Target, a sulfur transfer protein of thiamine biosynthesis from Verrucomicrobiota (possibly a single domain of it): MPDECRIHVNGKEATVPAGTSVSDLLVSLGYPAKIVLVELNKEVLPRREWSVRRLQPEDRVEVLRVVAGG

Starting nanobody: QVQLQESGGGLVQAGGSLKLSCTASGLTLSTYNMGWFRQIARKKREFVASISSRVGIKNYLDSVKGRFIISRDDAKNTLYLQMNSLKPEDTAVYYCAAGNIAYDPDDPSIYAYWGQGTQVTVSS

Backbone model:
């Protein structure tokens, strides 16, 4: 089992520690969780799954900012 | 009051290895986006590698992937760059840098704190 795995975030390669969750990724990179949507491998990942979904080798993560109106 | 201090540079033959260190005072490394940049005289600083805050997401310049390894030791508040299979093209002054959270870790403008640099010279 490798200690790290390669993923892609918004089209750019990144290396994450094994066991990193999607929620860990967002915090580490500074994405404001309240105003983003996450697509994982071309499917929307529901927010309730962010803390339990572990990144796998070659996962493709797209983080999309959505600004909520007043 | 934040200081970053690089060490470990020197002269090495092609194919050799060096390990650079960057010790920090006035900040906790694991809460910053940390990076290594290098500069040849009269050229722009070139991104080499970065490690993000907390979990430590790593990014590398394509030409150093597989040869260079960024890491940090949180207990020693020290950032490292292990450089293997060195080539003459790796000759440069290497800088460590610290910045707040950023989406583009290869952009030097997002880094607020910089070390003074350490010279790495790779002879053929």
């Amino acid at each position: 089992m490798p200690d790290e795995c390669r993923i892609h975030v918004n089209g750019k390669e990144a290396t994450v520690p094994a066991g990193t969750s999607v929620s860990d990724l967002l915090v580490s990179l500074g994405y404001p969780a309240k105003i983003v949507l996450v697509e994982l491998n071309k499917e929307v990942l529901p927010r309730r799954e962010w803390s339990v979904r572990r990144l796998q080798p070659e996962d493709r993560v797209e983080v999309l900012r959505v600004v909520a109106g007043g | 009051q934040v200081q970053l201090q690089e060490s470990g540079g020197g002269l090495v033959q092609a194919g050799g290895s060096l390990k650079l260190s960057c010790t920090a005072s006035g900040l906790t490394l694991s809460t910053y986006n940390m990076g290594w940049f290098r500069q040849i005289a009269r050229k722009k600083r070139e991104f080499v590698a970065s490690i993000s805050s907390r979990v430590g997401i790593k990014n590398y310049l394509d030409s150093v992937k597989g040869r260079f390894i960024i890491s940090r030791d949180d207990a020693k508040n020290t950032l490292y760059l292990q450089m293997n299979s060195l080539k003459p093209e790796d000759t440069a002054v290497y800088y460590c840098a610290a910045g707040n959270i950023a989406y583009d870790p290869d952009d030097p403008s997002i880094y607020a704190y910089w070390g003074q640099g350490t010279q790495v010279t790779v002879s053929s």

The target site includes a helix (Asp24, Leu25, Val27, Ser28, Leu29), strand residues (Glu4, Lys12 through Pro17, Arg65) and loop residues (Thr20, Gly30, Tyr31). The nanobody meets it with CDR2, CDR3 and framework Lys65. Numbering is sequential along each chain.

All structures and binding effects here, however plausible, are computed rather than measured. Every substitution is in the nanobody, and each mutant is built on and compared with the template, the best design so far.

Problem: In CDR2, Ser52 hydrogen-bonds to target Ser28, and Ile57 rests on target Val16, Leu25 and Leu29. In CDR3, Tyr103 lies against target Gly30, Tyr31 and Arg65, hydrogen-bonding to the Gly30 backbone. Is there a binding penalty for Ser52 to Ala, Ile57 to Val and Tyr103 to Leu?

Solution: Yes, a penalty is predicted, and no reliable pose emerges. Losing hydroxyls and an aromatic ring may matter, but the substitutions cannot be judged separately.

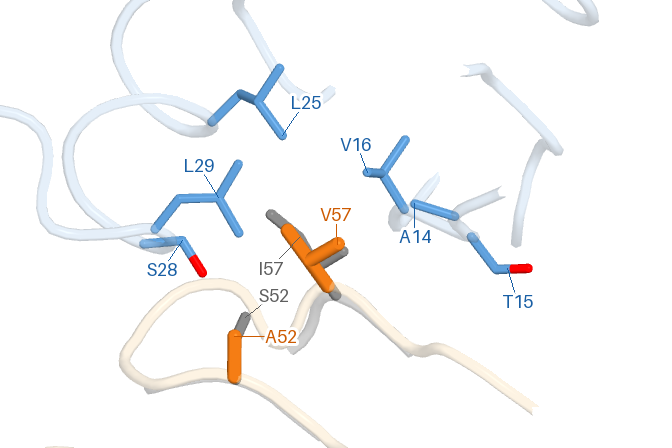
Ile57 to Val and Ser52 to Ala, with old side chains gray, new ones orange and target residues, including Val16, Leu25 and Ser28, blue. Here and below, any dashes link polar atoms that lie close in one sampled model; only those that persist from model to model count as bonds in the text.

Problem: CDR2's Ser53 hydrogen-bonds with target Ser28, Tyr103 covers target Gly30, Tyr31 and Arg65, and CDR3's Asp104 grazes target Lys12. Do Ser53 to Asp, Tyr103 to Val and Asp104 to Ser help, hinder or do neither?

Solution: They are predicted to hinder, leaving the placement uncertain. Aspartate may sit poorly against the helix backbone, and valine offers much less surface than tyrosine.

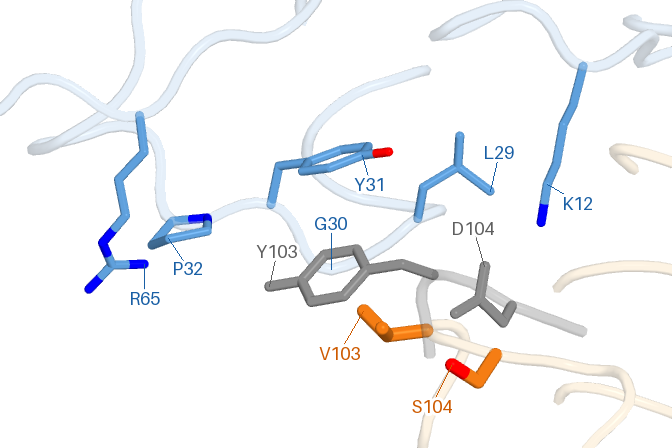
Tyr103 to Val and Asp104 to Ser near target Lys12, Tyr31 and Arg65.

Problem: Does Ser52 to Pro, alone at the residue that hydrogen-bonds to target Ser28, improve or worsen binding?

Solution: It worsens predicted binding, with no dependable pose. Proline restricts the backbone and lacks an amide hydrogen, so it may distort CDR2.

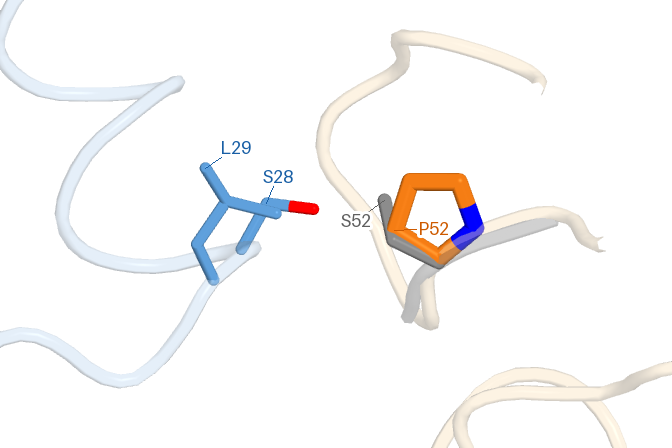
Ser52 to Pro, laid onto the template's pose, beside target Ser28 and Leu29.

Problem: CDR2's Lys58 forms a salt bridge with target Glu4 and pairs backbones with target Thr15. Arg54 (CDR2) brushes target Val27, and Ile101 (CDR3) brushes target Leu29. Might a mutant with Arg54 to Lys, Lys58 to Arg and Ile101 to Tyr bind more poorly?

Solution: Yes, poorer binding is expected, and the complex is not convincingly modelled. Both positive charges survive, which suggests that side-chain shape matters somewhere in this set.

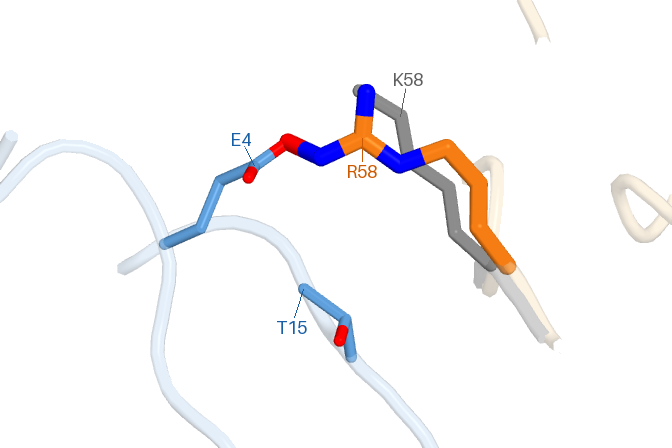
Lys58 to Arg beside target Glu4 and Thr15.

Problem: Ser52, Lys58 and Ile101 meet target Ser28, Glu4 and, faintly, Leu29, respectively. Is affinity lost with Ser52 to Asn, Lys58 to Gln and Ile101 to Tyr?

Solution: Yes, predicted affinity is lost, along with any clear pose. Neutral glutamine cannot form the salt bridge, though the other substitutions may contribute.

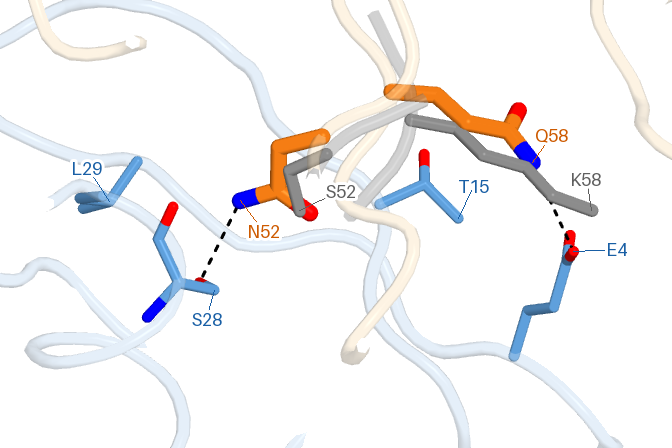
Lys58 to Gln and Ser52 to Asn near target Glu4, Thr15 and Ser28.

Problem: CDR2's Val55 lightly touches target Pro17, Asp24 and Ser28, while Ser53 bonds to target Ser28 and Tyr103 to target Gly30. Determine whether binding rises after Ser53 to Gln, Val55 to Tyr and Tyr103 to Trp.

Solution: No, computed binding falls, and the docking is unresolved. Every replacement is larger, so crowding is plausible.

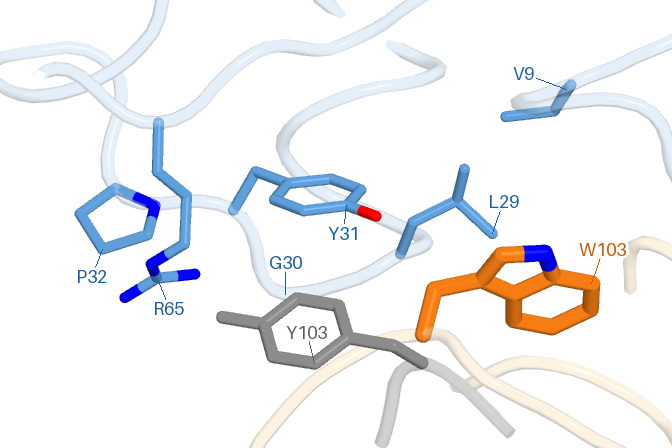
Tyr103 to Trp near target Gly30, Tyr31 and Arg65.

Problem: Ser52 and Ile57 contact the target helix, and Tyr103 the loop after it. Is there a penalty for Ser52 to Ile, Ile57 to Val and Tyr103 to Asn?

Solution: Yes, a predicted penalty, without a trustworthy pose. A branched side chain may not fit at 52, and asparagine probably cannot replace the ring's packing.

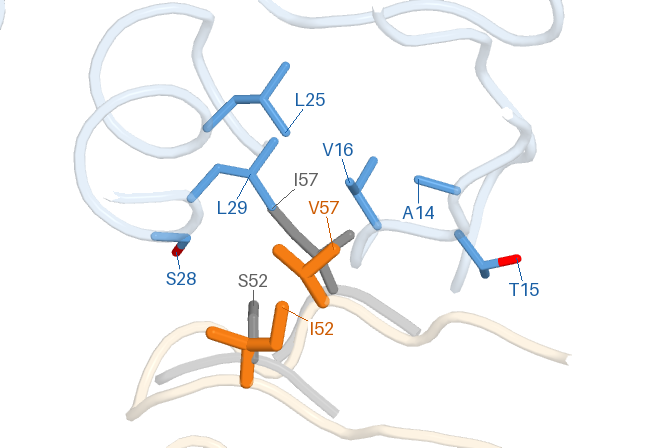
Ile57 to Val and Ser52 to Ile near target Val16, Ser28 and Leu29.

Problem: Ser52 and Ser53 hydrogen-bond with target Ser28, which Val55 grazes. What is your verdict on Ser52 to Arg, Ser53 to Asp and Val55 to Ile: help, hindrance or neither?

Solution: A hindrance in the prediction, which finds no firm placement. Added charge and bulk may keep CDR2 from approaching the helix.

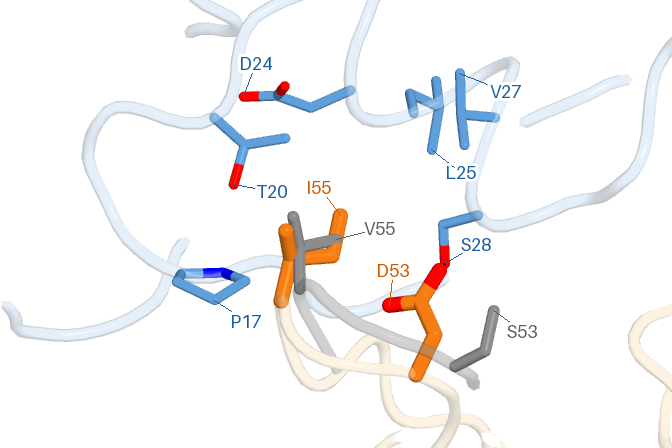
Val55 to Ile and Ser53 to Asp near target Asp24, Val27 and Ser28.

Problem: Val55 skims target Asp24, Ile57 rests on target Val16, Leu25 and Leu29, and CDR3's Ala102 skims target Leu29. Do Val55 to Leu, Ile57 to Glu and Ala102 to Pro improve or worsen binding?

Solution: They worsen modelled binding and yield no reliable complex. Glutamate is a likely culprit, since burying a charge among hydrophobic side chains is costly.

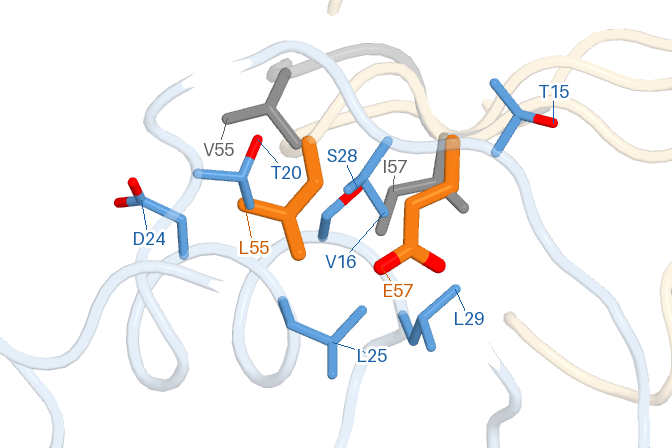
Ile57 to Glu and Val55 to Leu, laid onto the template's pose, near target Val16, Asp24 and Leu25.

Problem: Val55 has only light contact with target Pro17, Asp24 and Ser28. Might Val55 to Tyr alone give poorer binding?

Solution: Yes, poorer binding is expected, with the pose in doubt. Light contact apparently does not guarantee room for a ring.

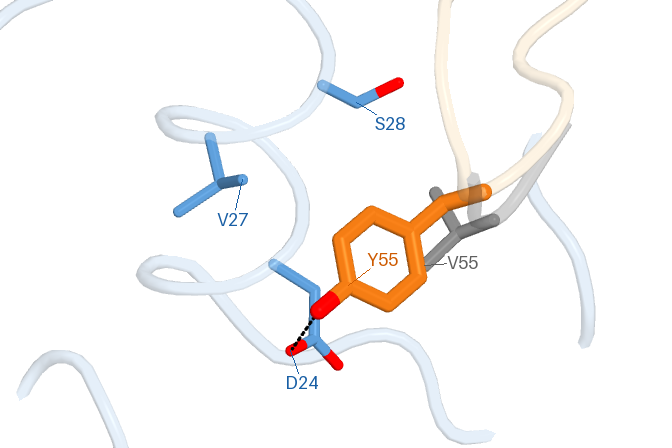
Val55 to Tyr beside target Asp24, Val27 and Ser28.

Problem: CDR2's Gly56 grazes target Thr15, Pro17 and Ser28, Ile57 sits on target Val16, Leu25 and Leu29, and Ile101 grazes target Leu29. Is affinity lost with Gly56 to Phe, Ile57 to Met and Ile101 to Asn?

Solution: No, predicted affinity is gained, and this mutant becomes the template. Met57 keeps isoleucine's partners and also reaches target Val9 and Ala14. Phe56 only skims the target, Asn101 makes no lasting contact, and Ser53 loses a backbone hydrogen bond to target Ser28. Methionine's wider hydrophobic reach may explain the gain, but it is not tested alone.

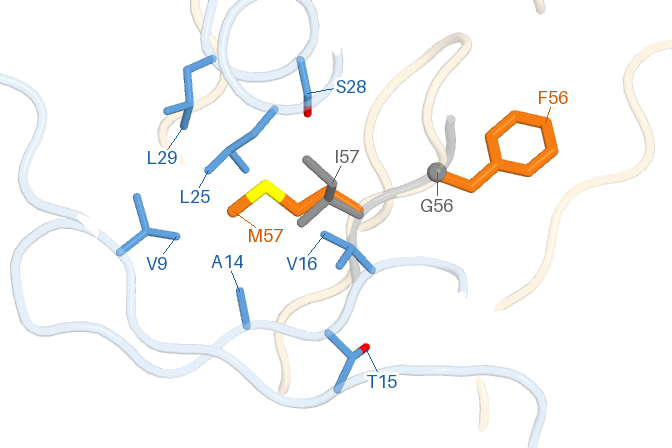
Ile57 to Met and Gly56 to Phe near target Val9, Ala14, Val16 and Leu25.

Problem: In this template, Val55 presses on target Asp24 and Ser28, Phe56 skims target Thr15 and Pro17, and Asp104 forms a salt bridge with target Lys12. Determine whether binding rises after Val55 to Met, Phe56 to His and Asp104 to Gln.

Solution: No, predicted binding falls sharply, and no clear pose remains. Glutamine gives up the charge pairing, while methionine may crowd the helix.

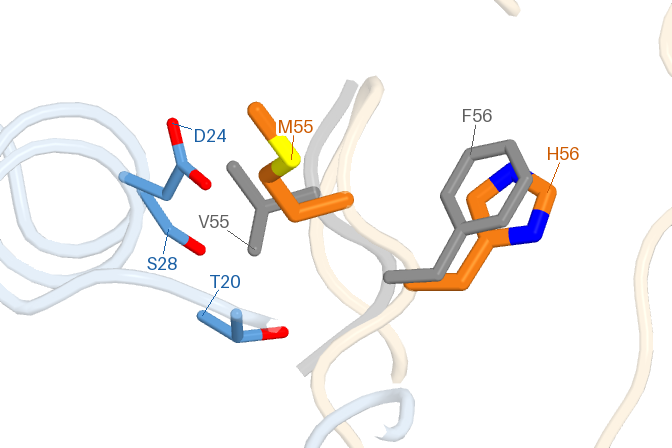
Val55 to Met and Phe56 to His near target Thr20, Asp24 and Ser28.

Problem: Ser52 bonds to target Ser28, Met57 covers the hydrophobic patch around target Val16, and Lys58 pairs with target Glu4. Any penalty from Ser52 to Phe, Met57 to Thr and Lys58 to Ala?

Solution: Yes, a large computed penalty, with no credible placement. Added bulk at 52, polarity at 57 and the missing charge at 58 could each contribute.

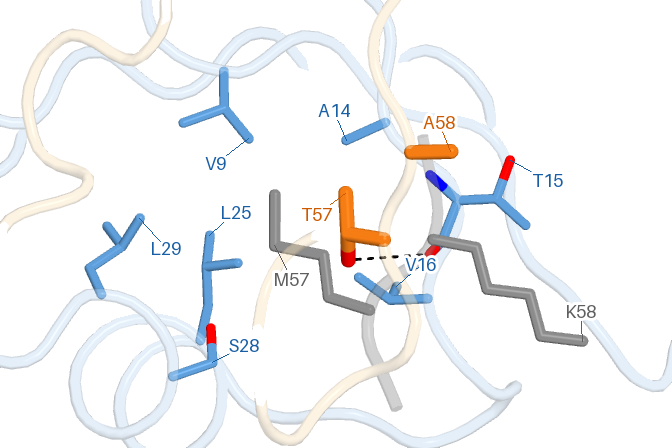
Met57 to Thr and Lys58 to Ala near target Thr15, Val16 and Leu25.

Problem: Ser52 and Val55 contact target Ser28, and Tyr103 now leans on target Leu29, with a hydrogen bond between their backbones. Are Ser52 to Gly, Val55 to Leu and Tyr103 to Phe a help, a hindrance or neither?

Solution: A severe predicted hindrance, with the pose unresolved. The changes are chemically modest, and the contacts do not reveal which is responsible.

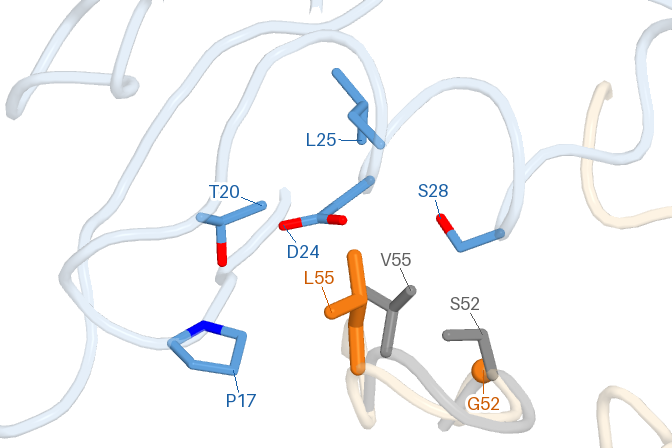
Val55 to Leu and Ser52 to Gly near target Asp24, Leu25 and Ser28.

Problem: Does Tyr103 to Thr alone, at the residue leaning on target Leu29, improve or worsen binding?

Solution: It worsens predicted binding. Thr103 keeps the backbone hydrogen bond to target Leu29 but not the packing, and Met57 loses touch with target Val9 and Leu25. The ring may therefore help seat CDR2 as well.

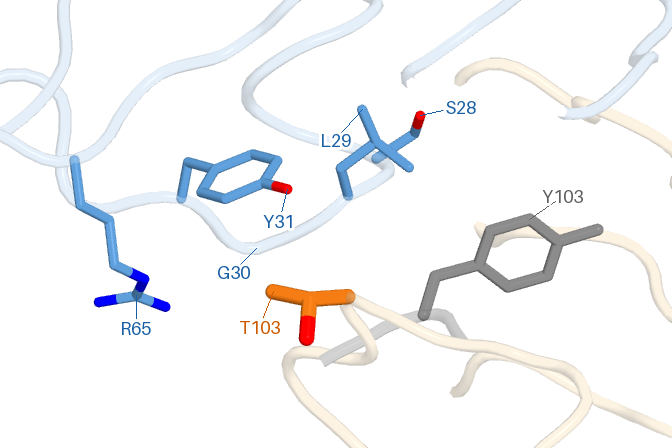
Tyr103 to Thr near target Leu29, Tyr31 and Arg65.

Problem: Ser52 bonds to target Ser28, Phe56 skims target Thr15 and Pro17, and Met57 spans target Val9, Ala14, Val16, Leu25 and Leu29. Might Ser52 to Gly, Phe56 to Gly and Met57 to Val give poorer binding?

Solution: No, much better binding is expected, making this the template. Gly52 only grazes target Ser28, but the backbones of Ser53, Gly56 and Val57 now hydrogen-bond to that residue, and Ser53 also bonds to the target Val27 backbone. Val57 nestles against target Val16, Leu25, Ser28 and Leu29. In exchange, Val55 comes off target Ser28, and hydrogen bonds from Asn59 to target Glu13 and from Tyr103 to target Leu29 disappear.

Smaller side chains probably let the loop close around the helix. Gly52 and Val57 each appear in earlier losing mutants, so their value seems to depend on the accompanying residues.

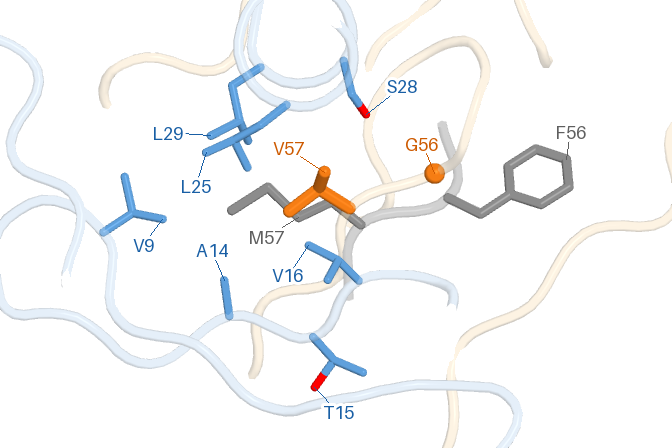
Met57 to Val and Phe56 to Gly near target Val16, Leu25, Ser28 and Leu29.

Problem: CDR2's Asn59 now only brushes target Glu13, Ala14 and Leu29. Is affinity lost with Asn59 to Gln?

Solution: No, predicted affinity is gained, and Gln59 joins the template. It hydrogen-bonds to the target Glu13 backbone and lies against target Ala14. The extra methylene likely lets the amide reach the strand.

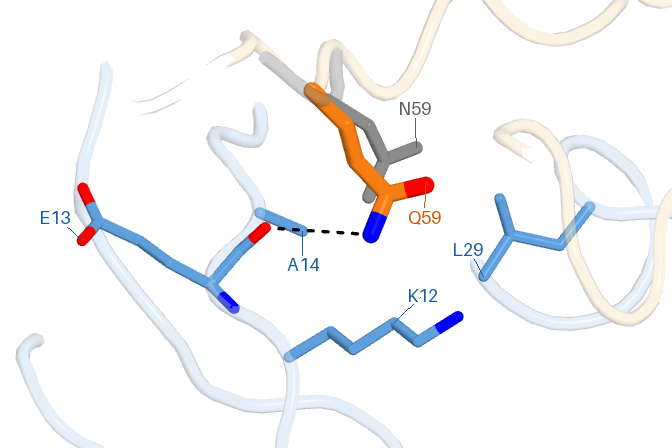
Asn59 to Gln beside target Glu13 and Ala14.

Problem: Val55 rests on target Asp24, Val57 on the hydrophobic patch around target Leu25, and Gln59 bonds to target Glu13. Determine whether binding rises after Val55 to Lys, Val57 to Asn and Gln59 to Arg.

Solution: No, computed binding drops steeply, with no dependable pose. Nearby acidic residues are not enough to make this more positive mutant succeed, perhaps because polar asparagine suits the patch poorly.

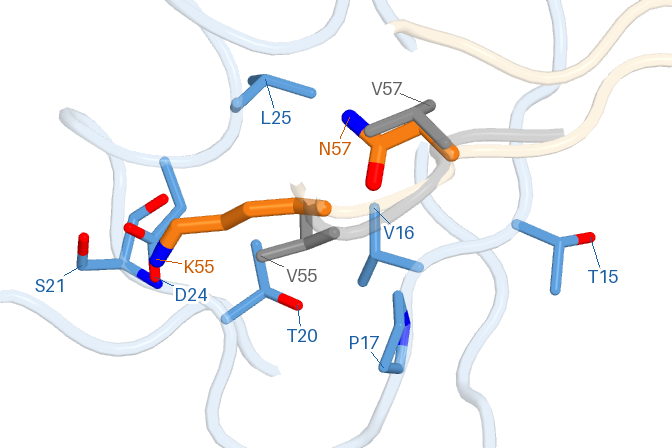
Val57 to Asn and Val55 to Lys, laid onto the template's pose, near target Val16, Asp24 and Leu25.

The best design carries Ser52 to Gly, Ile57 to Val, Asn59 to Gln and Ile101 to Asn, with Gly56 restored. Its interface is confidently modelled, and it is predicted to bind far better than the starting nanobody.

Final sequence: QVQLQESGGGLVQAGGSLKLSCTASGLTLSTYNMGWFRQIARKKREFVASIGSRVGVKQYLDSVKGRFIISRDDAKNTLYLQMNSLKPEDTAVYYCAAGNNAYDPDDPSIYAYWGQGTQVTVSS

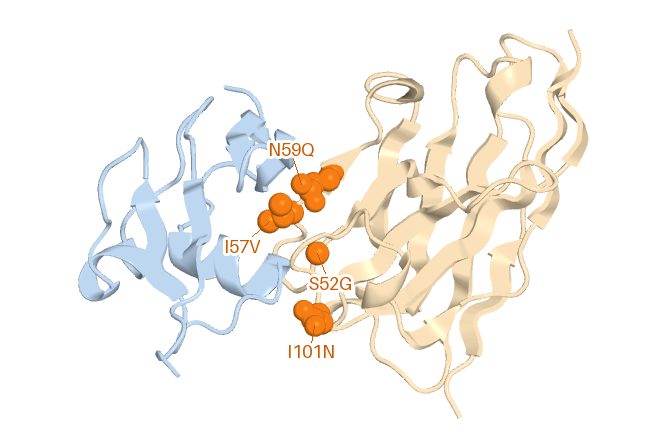
The whole final complex, with the target pale blue, the nanobody pale orange and side chains that differ from the start as orange spheres.

The predictions favor a compact CDR2 whose backbone can hydrogen-bond to target Ser28: glycines at 52 and 56, serine at 53 and valine at 55. Position 57 suits a hydrophobic side chain against target Val16, Leu25 and Leu29, with valine working alongside those glycines. Position 59 suits glutamine, long enough to reach the target Glu13 backbone, and 103 suits tyrosine, lying on target Tyr31 and Arg65. The best design also pairs nanobody Lys58, Lys65 and Asp106 with target Glu4, Glu13 and Lys12, respectively.

The clearest changes to avoid, each predicted to hurt on its own, are proline at 52, tyrosine at 55 and threonine at 103. Bulk at 52 or 53, polar or charged residues at 57 and replacement of Lys58 also look unfavorable, though that evidence comes only from combined substitutions.